How do you grip a protein surface where greasy side chains sit among charged and polar ones? That is the problem posed by this site on a polyketide synthase subunit from Burkholderia gladioli. A nanobody approaching it meets both helices and a loop, and has to cover nonpolar surface without leaving polar groups cut off from water or a partner. Nothing here is measured: all structures and binding effects are computational predictions.

The target: MMQTTLAAVQPDTEKALEIQNWMIAYLVKQSGIDYAEINLDKEFIDYGFDSAAALRMVGDLEDYLERKLSPSLPYEYPTVAQLSRALAVGR

The starting nanobody: QVQLVESGGGLVQPGGSLRLSCAASGSISRILAIGWYRQAPGKQRELVAHIASLGGTDYADSVKGRFTISRDNAKNTVYLQMNSLKPEDTAVYYCNELGVVVNEGGGITLEPSSSWGQGTQVTVSS

A model of the two together, with the target as the first chain:
Amino acid sequence: MMQTTLAAVQPDTEKALEIQNWMIAYLVKQSGIDYAEINLDKEFIDYGFDSAAALRMVGDLEDYLERKLSPSLPYEYPTVAQLSRALAVGR
Amino acid sequence: QVQLVESGGGLVQPGGSLRLSCAASGSISRILAIGWYRQAPGKQRELVAHIASLGGTDYADSVKGRFTISRDNAKNTVYLQMNSLKPEDTAVYYCNELGVVVNEGGGITLEPSSSWGQGTQVTVSS
Repeated sequence: MMQTTLAAVQPDTEKALEIQNWMIAYLVKQSGIDYAEINLDKEFIDYGFDSAAALRMVGDLEDYLERKLSPSLPYEYPTVAQLSRALAVGR
Repeated sequence: QVQLVESGGGLVQPGGSLRLSCAASGSISRILAIGWYRQAPGKQRELVAHIASLGGTDYADSVKGRFTISRDNAKNTVYLQMNSLKPEDTAVYYCNELGVVVNEGGGITLEPSSSWGQGTQVTVSS
């Protein structure tokens, strides 16, 4: 059972939370940052992502989601909160 | 709702080893992290180690270098390998899922679910 602090889940909200969790785990794994330093509204550039890191993340997201993604997505949606929601609705 | 069941505890001499298992009733792939906790008599439950969905691990200072957490997604099981056991490791060990609580301002904290299993007793007898 997940925590009770989350709002009631709609299908797109549930998908966004799943992608959000993947991205949190990805940032910890790839960037070596503590969970306490993660902020859902912090921009990827502020974690130290350069162009190569952003492209790598898009490629890893493509593998996870099993679909093609635009390499521009992390610039259009530059935070975990924004990108996870966009991906949940099919971007 | 995923149920987690602990097993593998026992009585062991100092310096010995045990491997604990945390078996899930369903898929653990969508759970951000699963953690092992322990509670000695008269003490608060404490996080010992956790493993994230992509394999990242973290350990309490008191067990670093002696304990290893791992996961087997095909078996929906998380393991805690405990080596070089000390009397201070004597406790009931519990596993639980860790979820994200989003704080004001967008930060996060990890918190265990409110539902705890029976645990598995580890006794290290000097």

Residues are numbered sequentially along each chain, rather than by an antibody scheme. Each design makes one or more swaps in the working design, the best so far, and is compared with it.

## Design 1: G106D

Q: Where does G106D land relative to the working design?

A: Far below it in predicted binding. G106, in the binder's CDR3 loop, makes a backbone-to-backbone hydrogen bond with target L40. With aspartate there, no reliable complex emerges. The new side chain may crowd the loop, or its charge may repel target D41.

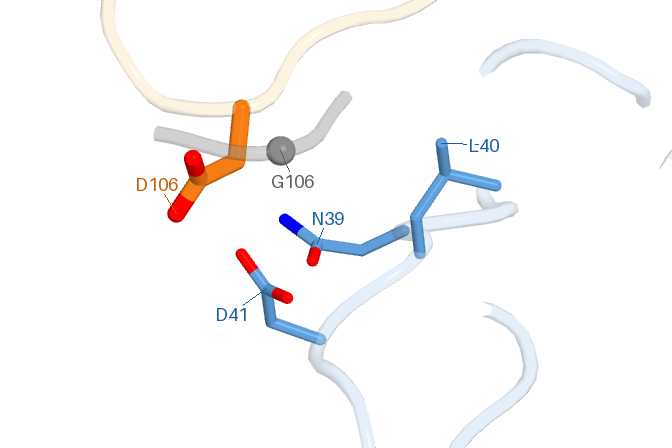
G106D overlaid on the earlier pose, with the old residue gray, the new one orange, and target N39, L40 and D41 blue. In every panel, a dashed line is a polar contact in that particular model; some don't hold up in repeat predictions, and the text doesn't count them.

## Design 2: R30Y+G106K+L110V

Q: If the binder carried R30Y+G106K+L110V, would its predicted binding get stronger?

A: No, it would weaken sharply. Beforehand, binder R30 rests against target E18, G106 bonds to target L40, and L110 lies against target Y35. The variant cannot be placed with confidence, and with three contact residues changed, none can be singled out.

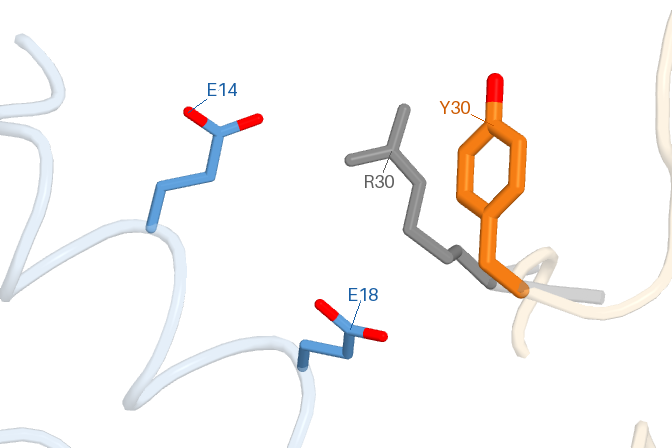
R30Y superimposed on the earlier pose, near target E14 and E18.

## Design 3: V102F

Q: Would V102F be a step backward for this binder?

A: Yes, modelled binding worsens greatly. V102 in CDR3 meets target L40, one compact hydrophobic side chain against another. Phenylalanine is also hydrophobic, yet yields no dependable pose, which suggests that its ring is too large for the space.

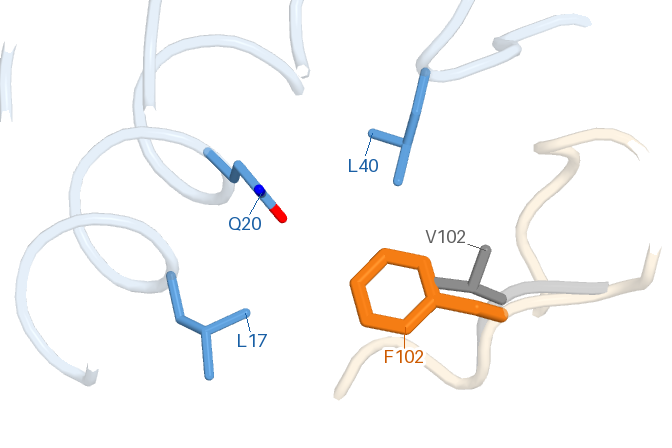
V102F with target L17, Q20 and L40.

## Design 4: L54N+V102I+G106S

Q: Is it correct to say that L54N+V102I+G106S outperforms the working design?

A: No, it is predicted to underperform by a wide margin. L54 in CDR2 covers target W22, A25 and Y26, a largely nonpolar patch that asparagine probably suits less well. The other swaps alter two binder residues that hold target L40, however, and the new pose is too uncertain to separate the effects.

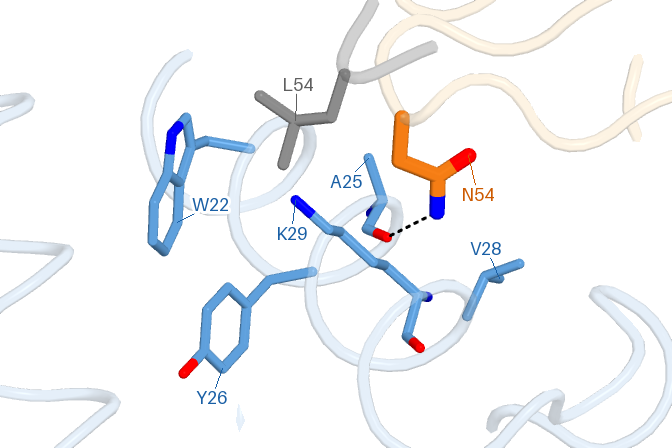
L54N beside target W22, A25, Y26, V28 and K29.

## Design 5: L32G+G99Y+G105A

Q: Does binding survive L32G+G99Y+G105A intact?

A: No, computed binding weakens severely, leaving no convincing pose. L32G removes the CDR1 side chain that sits against target N21, I24 and A25. Binder G105 has a backbone hydrogen bond to target N39, while G99 has no regular partner. Lost packing and a stiffer CDR3 are both plausible causes.

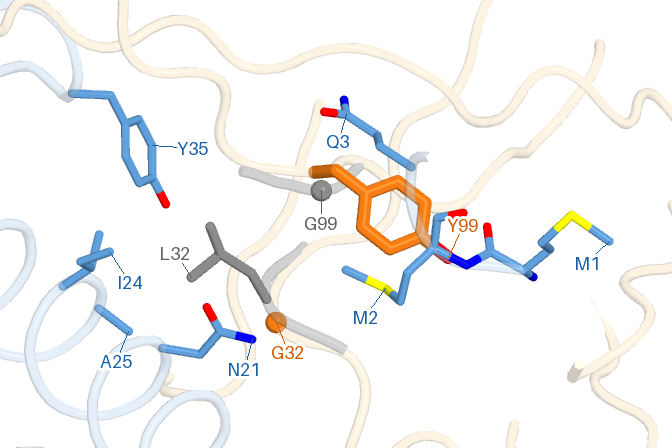
L32G and G99Y overlaid on the earlier pose, with target residues including N21, I24, A25 and Y35.

## Design 6: E97V+G106K

Q: Where does E97V+G106K land relative to the working design?

A: Below it, by prediction. Binder position 97 has no lasting target contact with either residue. K106 keeps the backbone bond to target L40 and adds packing against D41, so that bond does not strictly require glycine. The contacts do not explain the decline, though either swap might strain the loop.

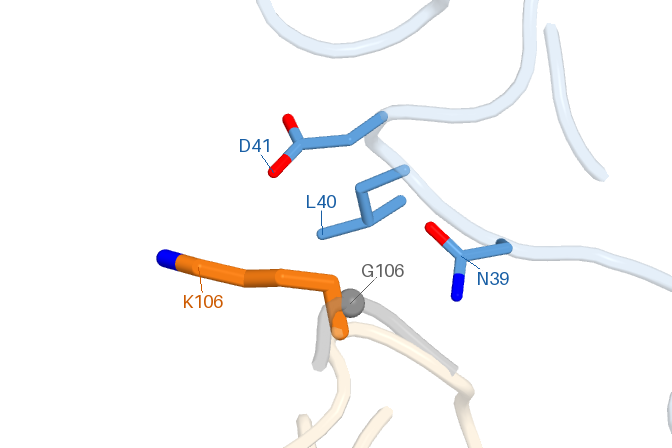
G106K with target N39, L40 and D41.

## Design 7: L54R+E97Y+I108Y

Q: If the binder carried L54R+E97Y+I108Y, would it bind more strongly?

A: No, it is expected to bind far more weakly. Binder I108 nestles among target I24, I38 and L40, L54 covers the patch around target W22, and E97 lacks a steady partner. The variant has no trustworthy pose. A bulky ring in the first hydrophobic patch or a charge on the second could be responsible.

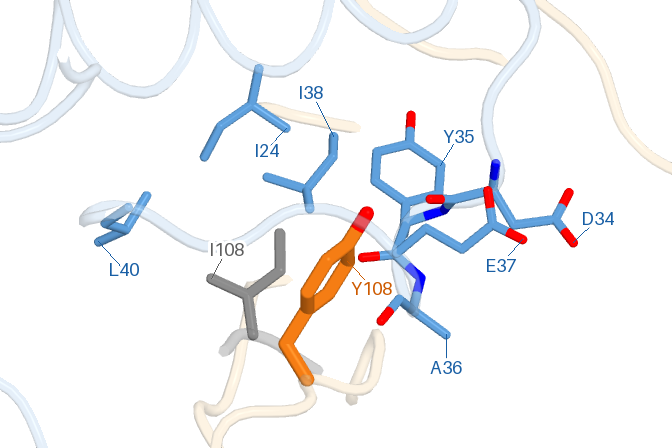
I108Y placed on the earlier pose, with target residues including I24, Y35, I38 and L40.

## Design 8: I31V+N103R

Q: Would I31V+N103R be a step backward?

A: No, it is a predicted step forward, and both swaps enter the working design. In CDR1, I31 has no consistent contact, and the smaller V31 only grazes target N21. CDR3 position 103 has no steady partner before or after. So slight a contact offers little explanation for the gain.

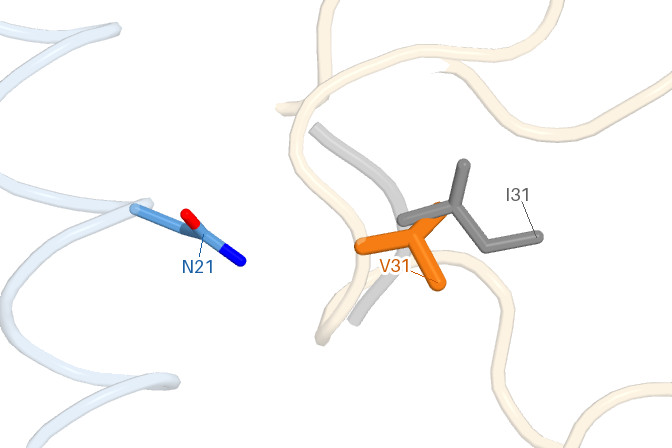
I31V next to target N21.

## Design 9: G56V

Q: Is it correct to say that G56V outperforms the working design?

A: Correct, its computed binding is stronger, and the swap is kept. G56 in CDR2 has no lasting contact, whereas valine reaches target V28 and K29. It probably extends the hydrophobic interface, since even lysine offers a nonpolar stalk beneath its charged tip. As the only swap, G56V earns the credit.

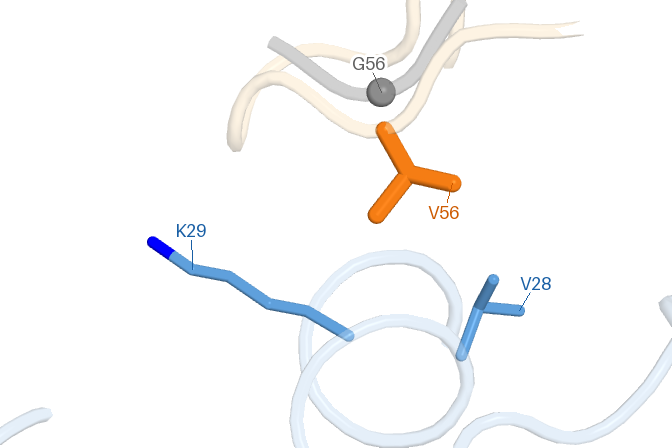
G56V with target V28 and K29.

## Design 10: G106I

Q: Does binding survive G106I intact?

A: No, it weakens greatly in the prediction. Glycine's backbone pairs with that of target L40, but the isoleucine variant cannot be positioned reliably. An acidic and a hydrophobic swap have now each hurt on their own here, pointing to limited room or backbone geometry more than charge.

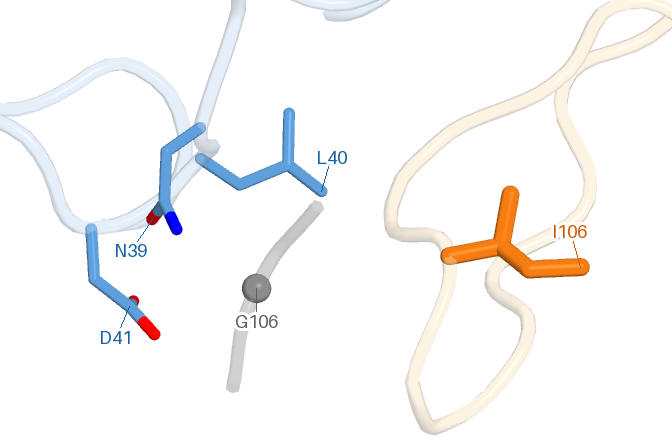
G106I superimposed on the earlier pose, beside target N39, L40 and D41.

## Design 11: V31S+H50L+I108M

Q: Where does V31S+H50L+I108M land relative to the working design?

A: Far below it in modelled binding, with no well-defined complex. Beforehand, binder V31 and H50 only brush target N21 and Y35, respectively, while I108 engages target I24, I38 and L40. Flexible methionine may fill that spot less snugly than branched isoleucine, though the other swaps could matter too.

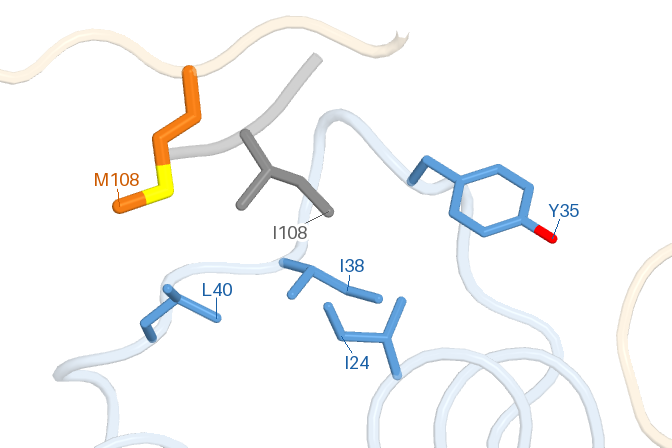
I108M overlaid on the earlier pose, among target I24, Y35, I38 and L40.

## Design 12: L54G+G107L+I108W

Q: If the binder carried L54G+G107L+I108W, would its predicted binding get stronger?

A: No, it would fall steeply. In the working design, L54 covers target W22, A25 and Y26 and has a backbone hydrogen bond to K29. Glycine removes that side chain. The other swaps add bulk where binder G107 skims target I38 and N39 and where I108 fills its hydrophobic niche. Without a credible new pose, both lost packing and crowding remain suspects.

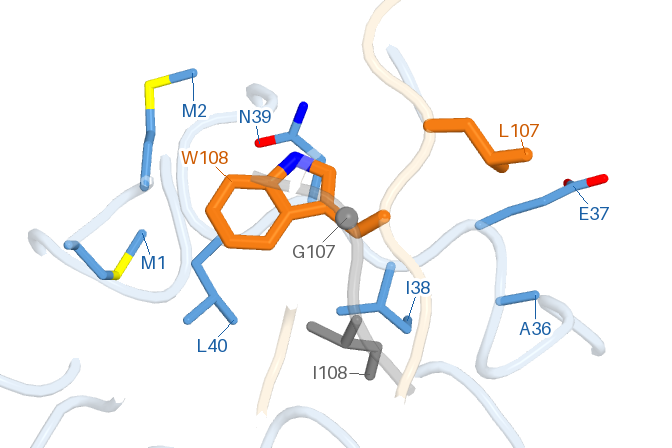
I108W and G107L with target residues including I38, N39 and L40.

## Design 13: I28L+V56I+S114G

Q: Would I28L+V56I+S114G be a step backward?

A: Yes, a large one in computed binding. Binder V56 touches target V28 and K29, but I56 retains only K29. Binder L32 also loses target A25, and L54 loses its backbone bond to K29, although R30 gains a salt bridge with target E14. The extra carbon at 56 may disturb the fit. Binder positions 28 and 114 have no steady contacts either way, but could act through loop shape.

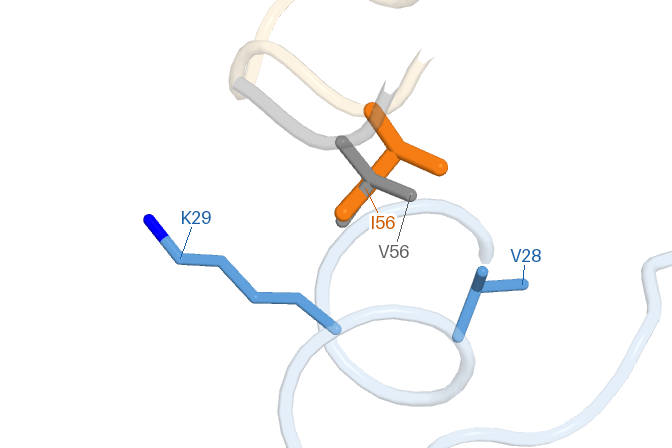
V56I beside target V28 and K29.

## Design 14: L32Y+L98I+S113G

Q: Is it correct to say that L32Y+L98I+S113G outperforms the working design?

A: Correct, it is predicted to bind better, and all three swaps carry forward. Y32 keeps leucine's contacts with target N21, I24 and A25 but gives up Y35, which binder H50 now leans against. Binder V56 gains target A25, while R30 loses a salt bridge with target E18. Positions 98 and 113 in CDR3 remain without regular partners. Subtle repacking may explain the gain, but no single swap can claim it.

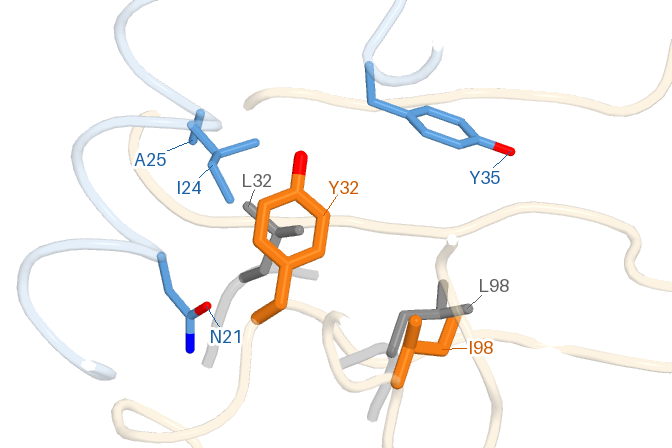
L32Y and L98I with target N21, I24, A25 and Y35.

## Design 15: R30G+G106N+I108Q

Q: Does binding survive R30G+G106N+I108Q intact?

A: No, modelled binding is much weaker, and the nanobody shifts. Binder R30 contacts target E18 and has a backbone bond to N21, whereas G30 merely grazes L17 and N21. Position 106 trades its bond with target L40 for one with N39. Q108 gives up target I24 and I38, packing against L40 and D41 and hydrogen bonding with N39, L40 and D41.

Elsewhere, binder V100 gains target L40, but L54 loses target Y26 and its bond to K29, and V56 loses target V28. The new hydrogen bonds, which compete with water, apparently cannot repay the lost hydrophobic packing.

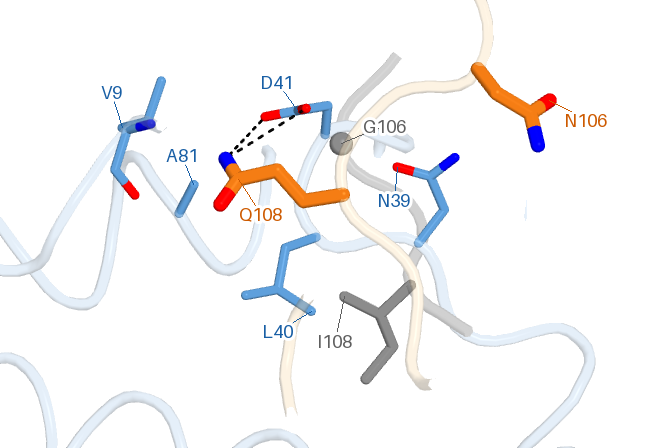
I108Q and G106N with the old binder overlaid on the new pose, and target residues including N39, L40 and D41.

## Design 16: Y32L+V100F+S114E

Q: Where does Y32L+V100F+S114E land relative to the working design?

A: Above it in predicted binding, so these swaps are kept. Restoring binder L32 recovers target Y35 alongside N21, I24 and A25. In CDR3, V100 touches only target I24, while the larger F100 also reaches Q20. Position 114 still has no steady contact. Binder R30 regains its salt bridge with target E18, and V56 loses target A25. Broader packing and the restored charge pair plausibly help, though the swaps are not tested separately.

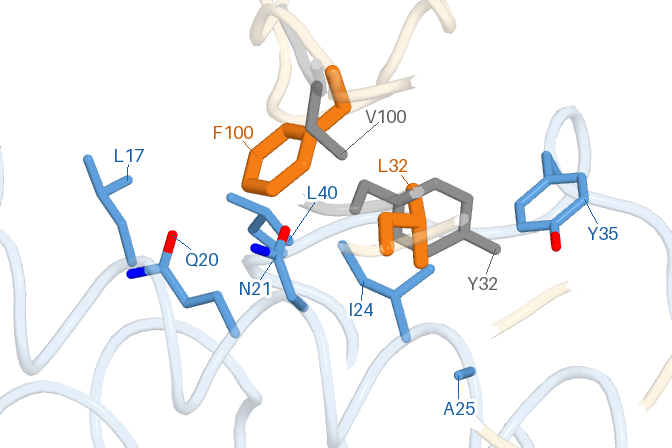
Y32L and V100F with target residues including Q20, N21, I24, A25 and Y35.

## What this target wants

Design 16 is the best overall, with a confidently modelled interface and far better predicted binding than the start. It carries I31V+G56V+L98I+V100F+N103R+S113G+S114E.

The final sequence: QVQLVESGGGLVQPGGSLRLSCAASGSISRVLAIGWYRQAPGKQRELVAHIASLGVTDYADSVKGRFTISRDNAKNTVYLQMNSLKPEDTAVYYCNEIGFVVREGGGITLEPGESWGQGTQVTVSS

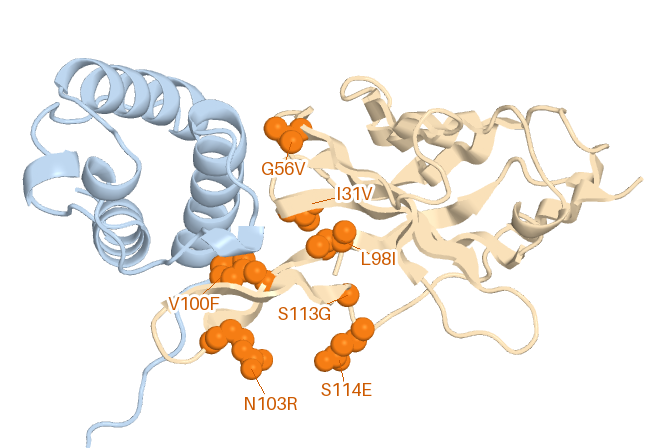
The whole final complex, with the target pale blue, the binder pale orange, and side chains that differ from the start as orange spheres.

On the target's helical surface, the predictions favor well-fitted hydrophobic side chains. Binder L32 covers the area around target I24 and A25, L54 lies against W22 and Y26, F100 reaches Q20, and L110 meets Y35. Tyrosine also appears workable at binder position 32. Valine at 56, against target V28 and K29, is the one individually isolated gain. At the edge, binder R30 supplies a positive charge for target E18.

Along the target's loop, they favor backbone hydrogen bonds from binder G105 and G106 to target N39 and L40, flanked by the branched aliphatic side chains of binder V102 and I108.

The clearest things to avoid are phenylalanine at 102 and replacing the glycine at 106. Every design that replaces L54 or I108 also fares far worse, though always with other swaps present. Overall, the predictions favor preserving this core and adding nonpolar contact beside it.